Side-chain replacements in a minibinder against a macro domain

The target is a macro domain-containing protein from a marine sediment metagenome.

Target sequence: MKEVTGDLWIVKADARVITTNGVVKKNGAAVMGRGVALQAAQRFPDLPLLLGHSIKRWGNIPQNFEFGDVTVVTLPVKHHWGERASLSLITSSIRLLTQLTDMMAWKVVVLPRPGCGNGGLSWGAVRPVIAPLLDDRFTIAYQAGLC

Starting minibinder sequence: MKKEKELEFPSGSEIVAEIKKIVKKNDFEKLEEFVEIFEKWSKKFSENELILIILAFQSMYFRLRKSNNKKLEKEFKKVFKILYKEVEKLEAEK

In silico complex, binder last:
């Protein structure tokens, strides 16, 4: 697992991970909340409906979507946007992310610090749990003064 | 074709890699052959493996739909029908 200071959307990668919750609105759109998930929805307006449909069919697990040359991967960190992030959900999401990475043969996957910031977890609590589950295909991208 | 028969039980990642090649080359005839064999292979995967394969194929399907290759898109949808049927069967057995 690598760590860099940088913008998730600029760092060179095969797949870009956003942290998400499991809530779907009545119109079928996923609730994107704030932070990186909102940034993704602003960049790719189709994403909330695509994610909402996938959550209804497959549950609150990692999903992937291609928008032109950009691959966005969702990483559930909480079940409801109003909750703190769950370290057990982050762990299961990371395990599925690694299996999906193997399946897709991605060489470089960039992700934020899962469950940090709006999720209310410290990186010091999350890093020891997820770092043993990840390898050098995965890069944590963070910006100074955030989480 | 004959070497593909020698791989009786490919891994999920081998299946994803094979279909990526077929889709990239726009090879409809090879996709038809894949669909016929895939129904047999799909019965040997766990529910978790099938879900991961579905997730991988959704990414490719979205790309195909935007390419306006309707013949290839229609044939690729048969792969989803096979996958969904098998997942539903396994969920019903719980």
């Amino acid at each position: 697992m690598k760590e860099v200071t940088g913008d998730l959307w600029i760092v060179k990668a095969d797949a870009r991970v956003i942290t998400t919750n499991g809530v779907v609105k009545k119109n079928g759109a996923a609730v994107m909340g704030r932070g990186v998930a909102l940034q993704a929805a602003q960049r790719f307006p189709d994403l909330p409906l695509l994610l909402g449909h996938s959550i209804k069919r497959w549950g609150n697990i990692p999903q992937n979507f291609e928008f032109g040359d950009v691959t966005v991967v969702t990483l559930p960190v909480k079940h409801h946007w109003g909750e703190r992030a769950s370290l057990s959900l982050i762990t299961s999401s990371i395990r599925l992310l690694t299996q999906l990475t193997d399946m897709m043969a991605w060489k470089v996957v960039v992700l934020p610090r899962p469950g940090c910031g709006n999720g209310g977890l410290s990186w010091g609590a999350v890093r020891p749990v997820i770092a043993p589950l990840l390898d050098d295909r995965f890069t944590i991208a963070y910006q100074a003064g955030l989480c | 074709m004959k070497k593909e028969k020698e791989l009786e039980f490919p891994s999920g990642s081998e299946i994803v890699a094979e279909i990526k090649k077929i889709v990239k080359k726009n090879d409809f005839e090879k996709l038809e052959e894949f669909v016929e064999i895939f129904e047999k292979w799909s019965k040997k995967f766990s529910e978790n493996e099938l879900i991961l394969i579905i997730l991988a194929f959704q990414s490719m399907y979205f790309r195909l739909r935007k390419s306006n290759n309707k013949k290839l898109e229609k044939e690729f949808k048969k792969v989803f029908k096979i996958l969904y049927k098998e997942v539903e069967k396994l969920e019903a057995e719980k």

All structures and binding outcomes described here came from computation, and none was measured.

Round 1 made S13T/K20L/N48T/I51V in the starting binder and was predicted to impair binding. The original residues had only grazed the target: S13 at target D102 and M103, K20 at M104, N48 at L96 and Q99, and I51 at I61. The variant could not be docked reliably, which such light contacts did not explain. The starting design remained the parent, the best design so far and the basis for the next round.

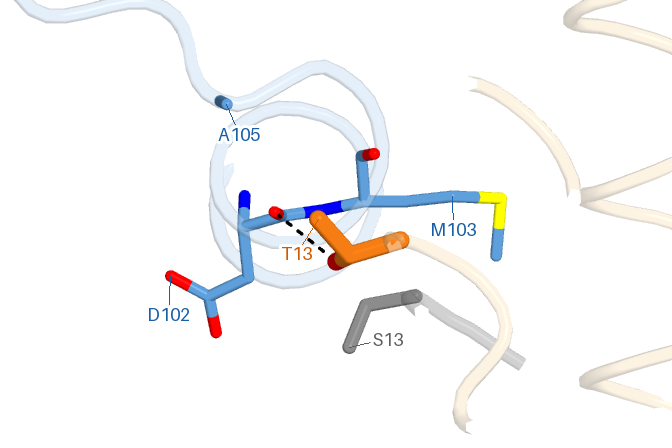
Binder S13T near target D102, M103 and A105, with the old side chain gray, the new one orange and target residues blue. Each close-up shows one of several predicted models, with close polar atoms joined by dashes; the description keeps to bonds found in a majority of the models.

Round 2 tried S13E, which was predicted to be neutral. Like serine, the glutamate in the binder's first helix only brushed target D102 and M103, though it also reached A105, and binder A56 gained contact with M103. The site seemed open enough to accept a charge without benefiting from it. The parent was kept.

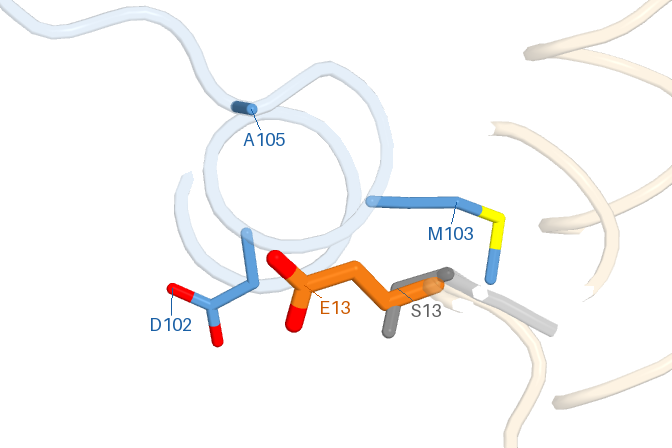
Binder S13E beside target D102, M103 and A105.

In round 3, G12D/K20N/L55F/Y84Q was predicted to be deleterious and was dropped. In the parent, binder G12 and K20 lay at the fringe, L55 rested against target I61 and made a backbone hydrogen bond to N64, and Y84 leaned on target W58. No dependable complex emerged for the variant. Crowding at position 55 or loss of the ring at 84 may have contributed, but neither was isolated.

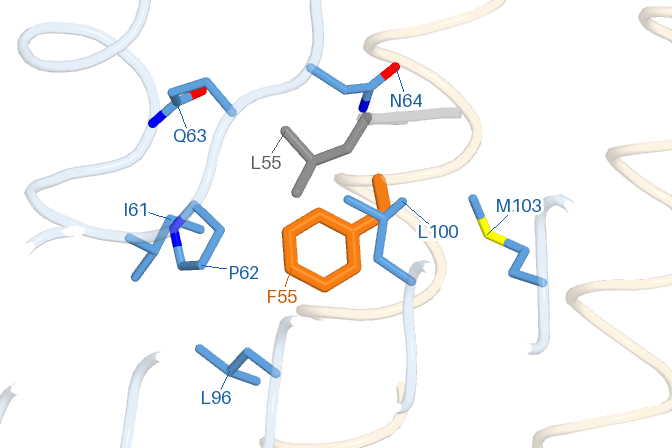
Binder L55F among target I61, P62, N64 and L100.

F62P, in round 4, was predicted to improve binding greatly. In the binder's third helix, phenylalanine had touched only target L50, whereas proline also nestled against F65, E66 and F67 on a target strand. Elsewhere, binder S13 gained a hydrogen bond to the backbone of target M103, K20 a salt bridge with E66, and S59 contact with N64. Proline usually disrupts helices, but here its compact nonpolar ring probably let the binder settle closer. This variant became the parent.

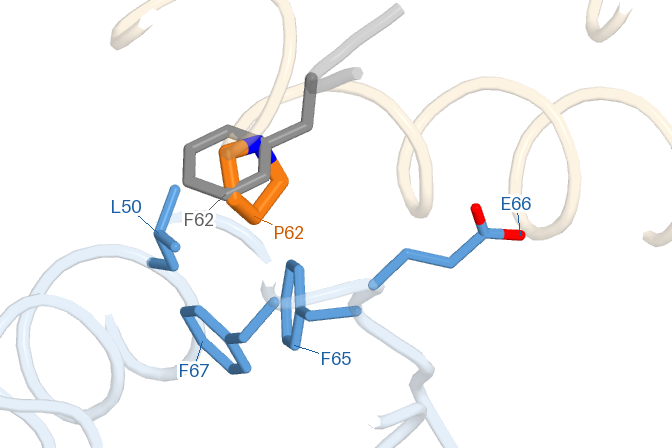
Binder F62P with target L50, F65, E66 and F67.

Round 5 introduced L55M, and binding was predicted to be impaired. Methionine kept the backbone hydrogen bond to target N64 but exchanged leucine's contact with I61 for one with L100. The flexible, unbranched chain may have fitted less well with the neighboring residues of this parent, which was retained.

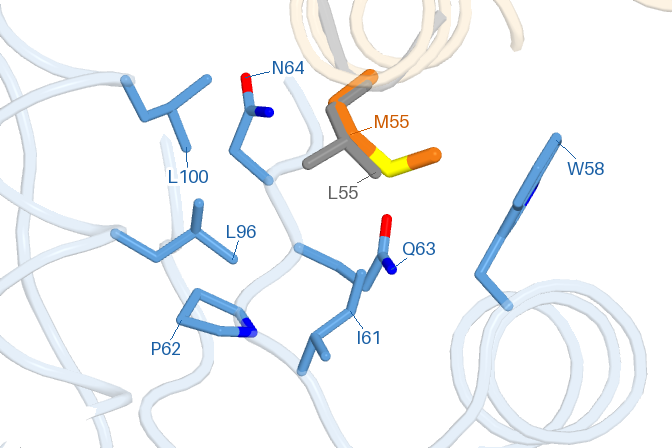
Binder L55M near target I61, N64 and L100.

The P62N replacement of round 6 was predicted to be severely damaging. Proline had sat against target L50, F65, E66 and F67, while asparagine held no lasting contact. Binder S13 lost its hydrogen bond to target M103, and S59 lost both its contact with N64 and its backbone bond with E66. Small size alone was evidently insufficient, and a polar amide probably suited this largely nonpolar patch poorly. Proline stayed.

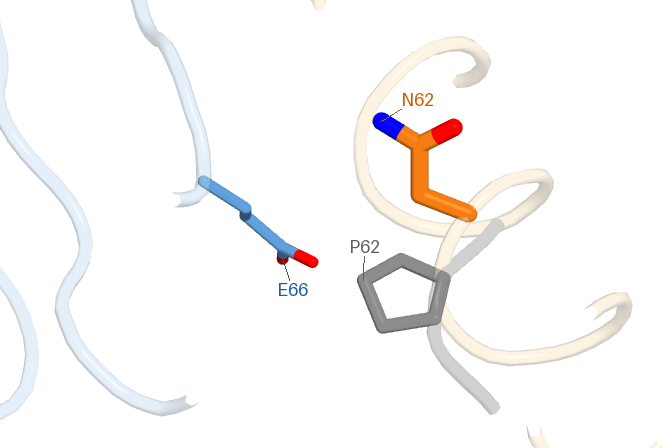
Binder P62N near target E66, with the old binder laid onto the new pose.

Round 7 combined V16L/K24F/I53V/L55F and was predicted to be strongly deleterious. Binder V16 and I53 had both pressed on target M103, K24 had skimmed E66, and L55 had engaged I61 and N64. The variant had no trustworthy placement and was discarded. As in round 3, a phenylalanine at 55 was involved, but the accompanying replacements prevented singling it out.

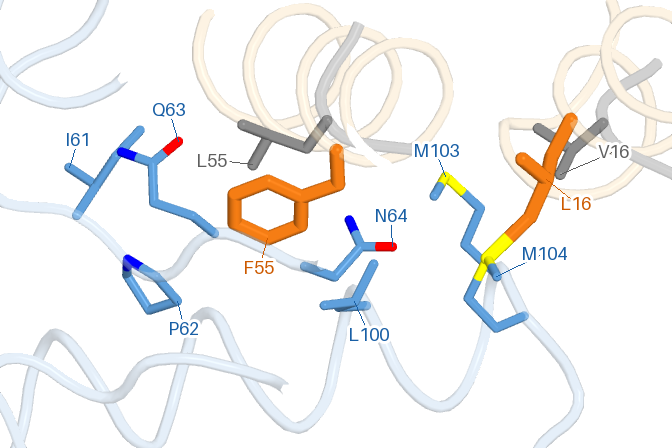
Binder L55F and V16L with target I61, N64, L100, M103 and M104.

For K20Y, in round 8, the prediction was a large impairment of binding. The lysine in the binder's first helix had formed a salt bridge with target E66, and with tyrosine no reliable complex was found. A bulky neutral ring cannot supply that charge pairing, which plausibly accounted for the loss. The parent kept its lysine.

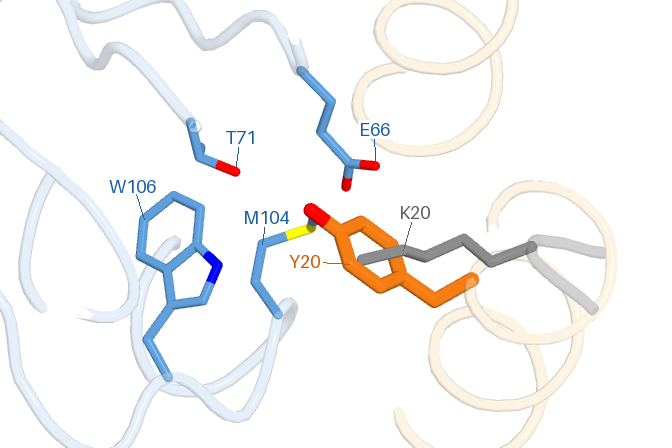
Binder K20Y near target E66, M104 and W106, with the variant laid onto the earlier design's pose.

Round 9 made S59G, which was predicted to be beneficial. Glycine gave up serine's contact with target N64 but preserved the backbone-to-backbone hydrogen bond with E66, and binder V16 gained contact with target M104. Removing the side chain probably let the binder's third helix lie closer to the target strand. The design carrying F62P/S59G became the parent.

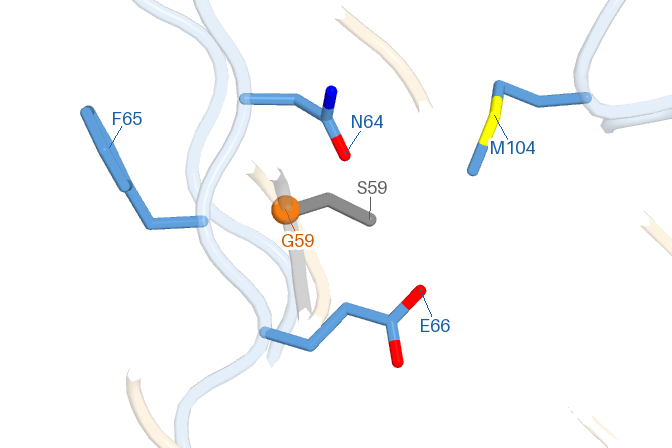
Binder S59G beside target N64, F65, E66 and M104.

In round 10, V16I/L52Y/G59F/P62I was predicted to be highly damaging. Binder V16 had covered target M103 and M104, L52 had met Q99, L100 and M103, and G59 and P62 had lain along the strand at E66 and F67. The variant could not be positioned with confidence. Every replacement added bulk, so crowding was a likely cause, though its source was unresolved. The parent stood.

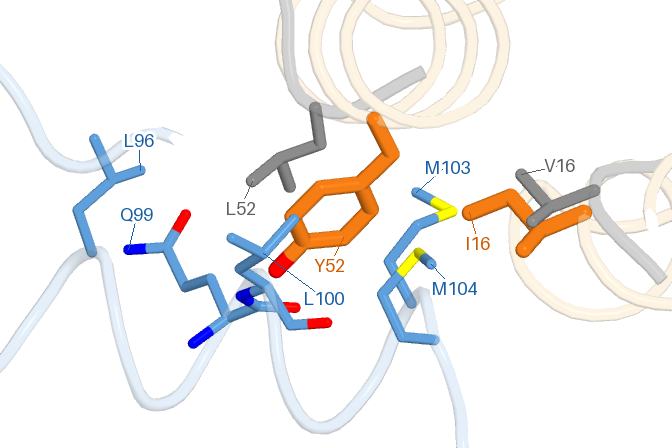
Binder L52Y and V16I near target Q99, L100, M103 and M104, with the variant laid onto the earlier design's pose.

V16I/I53F/A56I/Q58V followed in round 11 and was predicted to impair binding. Binder I16 kept target M104 but lost M103, F53 stayed on M103, and I56 extended from M104 to L100 and M103. Valine at 58 touched target Q63 but could not make glutamine's hydrogen bonds to S54, W58 and Q63. Binder S13 also lost its bond to target M103, and K20 its contact with M104. The added nonpolar bulk apparently did not repay these losses, and the set was dropped.

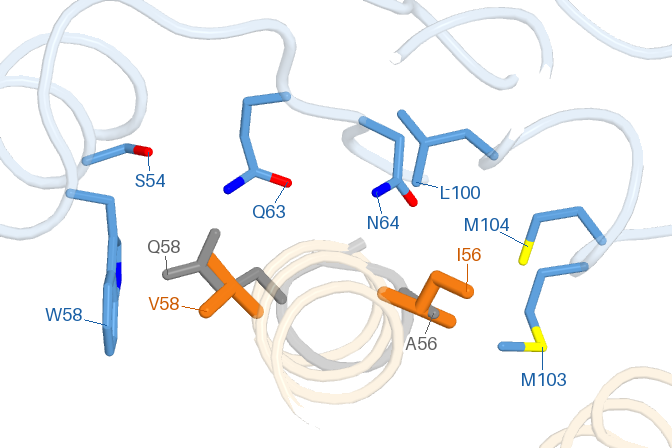
Binder Q58V and A56I with target S54, W58, Q63, L100, M103 and M104.

Round 12 brought S42A/I53L/I54V/L55M, a set predicted to be advantageous. Binder position 42 stayed clear of the target, while L53 and V54 preserved contacts with target M103 and W58, respectively. M55 kept the backbone bond to N64 and traded I61 for target P62, L96 and L100. Binder A56 gained a backbone bond to target N64, Q58 packed against Q63, and binder P62 regained L50. In exchange, binder K20 and A56 left target M104, and Q58 lost its bond to W58. Since L55M alone had been unfavorable in round 5, its fit may have depended on the new neighbors or on G59. The whole set entered the parent, with no single replacement credited.

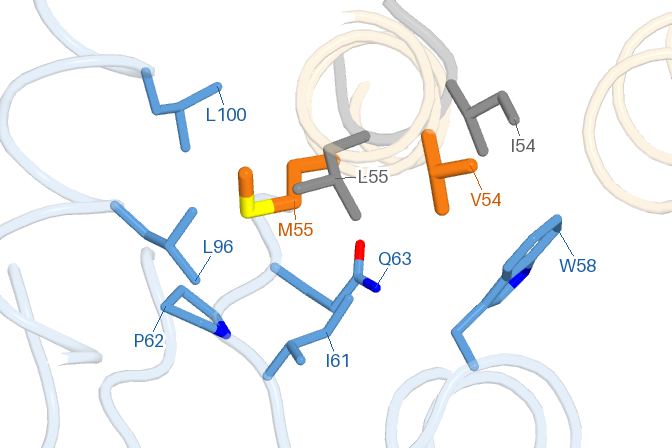
Binder L55M and I54V among target W58, I61, P62, L96 and L100.

With G12P/P62Y/Y84E/E86N, round 13 was predicted to impair binding sharply. Binder P12 barely reached target M103, N86 remained off the interface, and E84 formed a salt bridge with target R57 but left W58. Y62 hydrogen-bonded to target D46 and kept L50, E66 and F67, but lost F65. Despite some new contacts, including a salt bridge from binder R63 to target E66, the S13 bond to M103, the K20 bridge to E66 and the L52 contact with L100 disappeared. This resembled a reversal of round 4, suggesting that a large ring at 62 displaced the binder, although it was not tested alone here. The parent was unchanged.

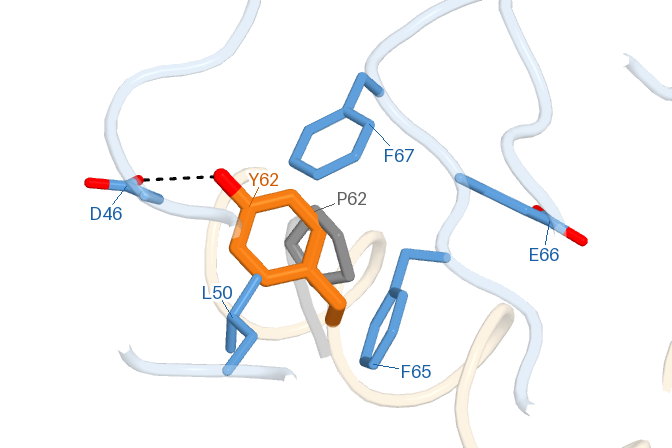
Binder P62Y with target D46, L50, F65, E66 and F67.

Q58N, in round 14, was predicted to be tolerated. The shorter amide kept the hydrogen bond to target S54 and bonded to Q63, which glutamine had packed against, while binder A56 lost its backbone bond to N64. Either amide seemed able to serve this polar spot, and the parent kept glutamine.

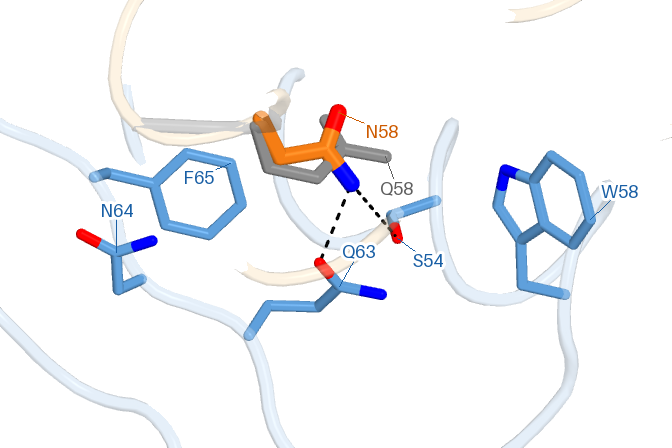
Binder Q58N near target S54, W58 and Q63.

Round 15 tested Y84E alone, with a neutral predicted effect. Tyrosine, in the binder's fourth helix, had lain against target R57 and W58. Glutamate formed a salt bridge with R57 and still touched W58, although binder F80 lost contact with that tryptophan. Charge pairing seemed to compensate for the missing ring. Tyrosine was retained.

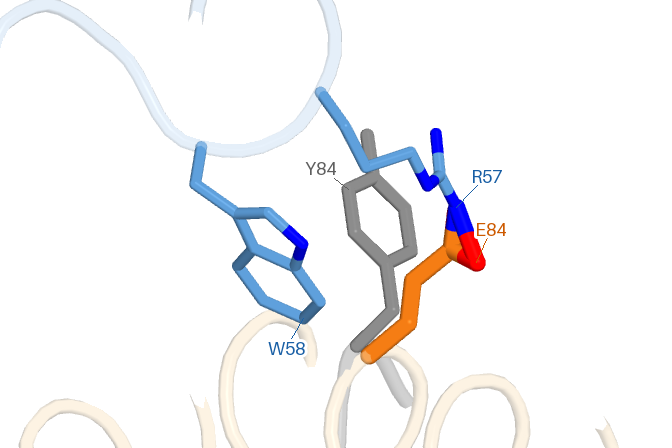
Binder Y84E against target R57 and W58.

In round 16, Y84V was predicted to be deleterious. Valine still touched target R57 and W58, and binder F80 again lost W58. That loss had also occurred with glutamate, so the likelier explanation was that valine offered neither tyrosine's broad surface nor a charge to pair with the arginine. It was not adopted.

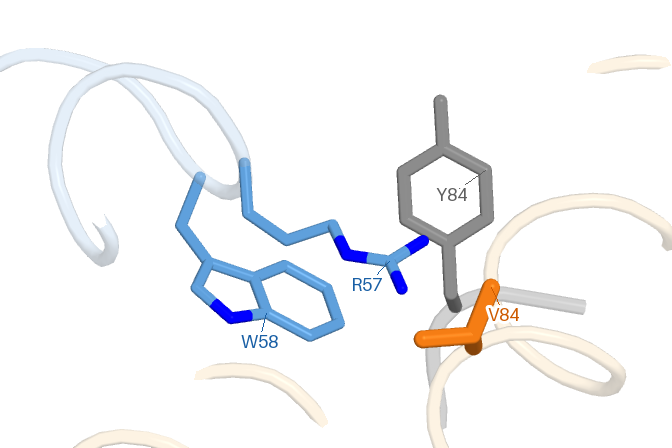
Binder Y84V against target R57 and W58.

Round 17 took G12P on its own, and binding was predicted to be essentially unchanged. Proline rested on target M103, which glycine had only skirted. Proline is often accepted near the start of a helix, as here, but the peripheral contact seemed to add little. The parent was kept.

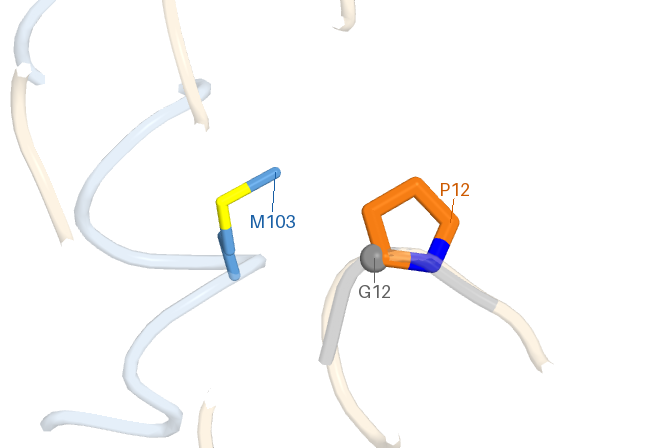
Binder G12P next to target M103.

S13K, in round 18, was predicted to be neutral. Lysine lost serine's hydrogen bond to the backbone of target M103 but lay against M103 and A105. Binder A56 gained M103 and lost its bond to N64, and F80 lost target W58. Together with round 2, this suggested that position 13 accepted either charge. The parent again stood.

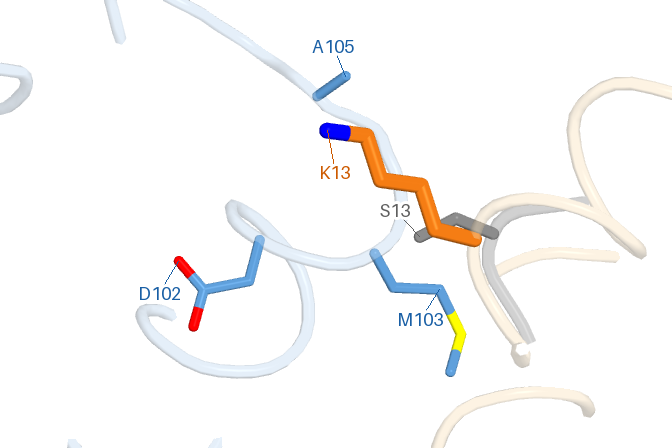
Binder S13K beside target D102, M103 and A105.

The best design overall came from round 12 and carried S42A/I53L/I54V/L55M/S59G/F62P. It was predicted to bind far better than the starting design, with a confidently modelled interface.

Final minibinder sequence: MKKEKELEFPSGSEIVAEIKKIVKKNDFEKLEEFVEIFEKWAKKFSENELILLVMAFQGMYPRLRKSNNKKLEKEFKKVFKILYKEVEKLEAEK

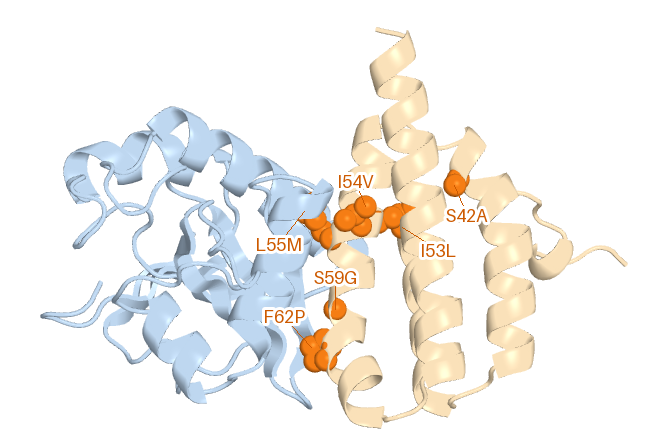
The whole final complex, with the target pale blue, the binder pale orange and the side chains that differ from the start shown as orange spheres.

Against this target, the predictions favored a close approach to the strand running from Q63 to F67. That called for proline at binder 62, against target L50, F65, E66 and F67, and glycine at 59, bonded through its backbone to target N64 and E66. Lysine at binder 20 paired with target E66, and either glutamine or asparagine at 58 could bond to target S54.

The favored design covered the target's L96, L100, M103 and M104 with aliphatic side chains at binder 16, 52, 53 and 55, with methionine at 55 favored only in combination. Binder V54, F80 and Y84 met target W58, and position 84 did best with tyrosine or with a glutamate able to pair with R57. Binder Y61 and R65 added cover on target L50, and N48 bonded to Q99, while the fringe positions 12 and 13 accepted change without predicted gain.

The predictions disfavored asparagine or phenylalanine at binder 62, tyrosine at 20 and valine at 84. Sets that added bulk at 16, 52, 55, 56 or 59, or placed tyrosine at 62, also fared poorly, though those replacements were never judged individually.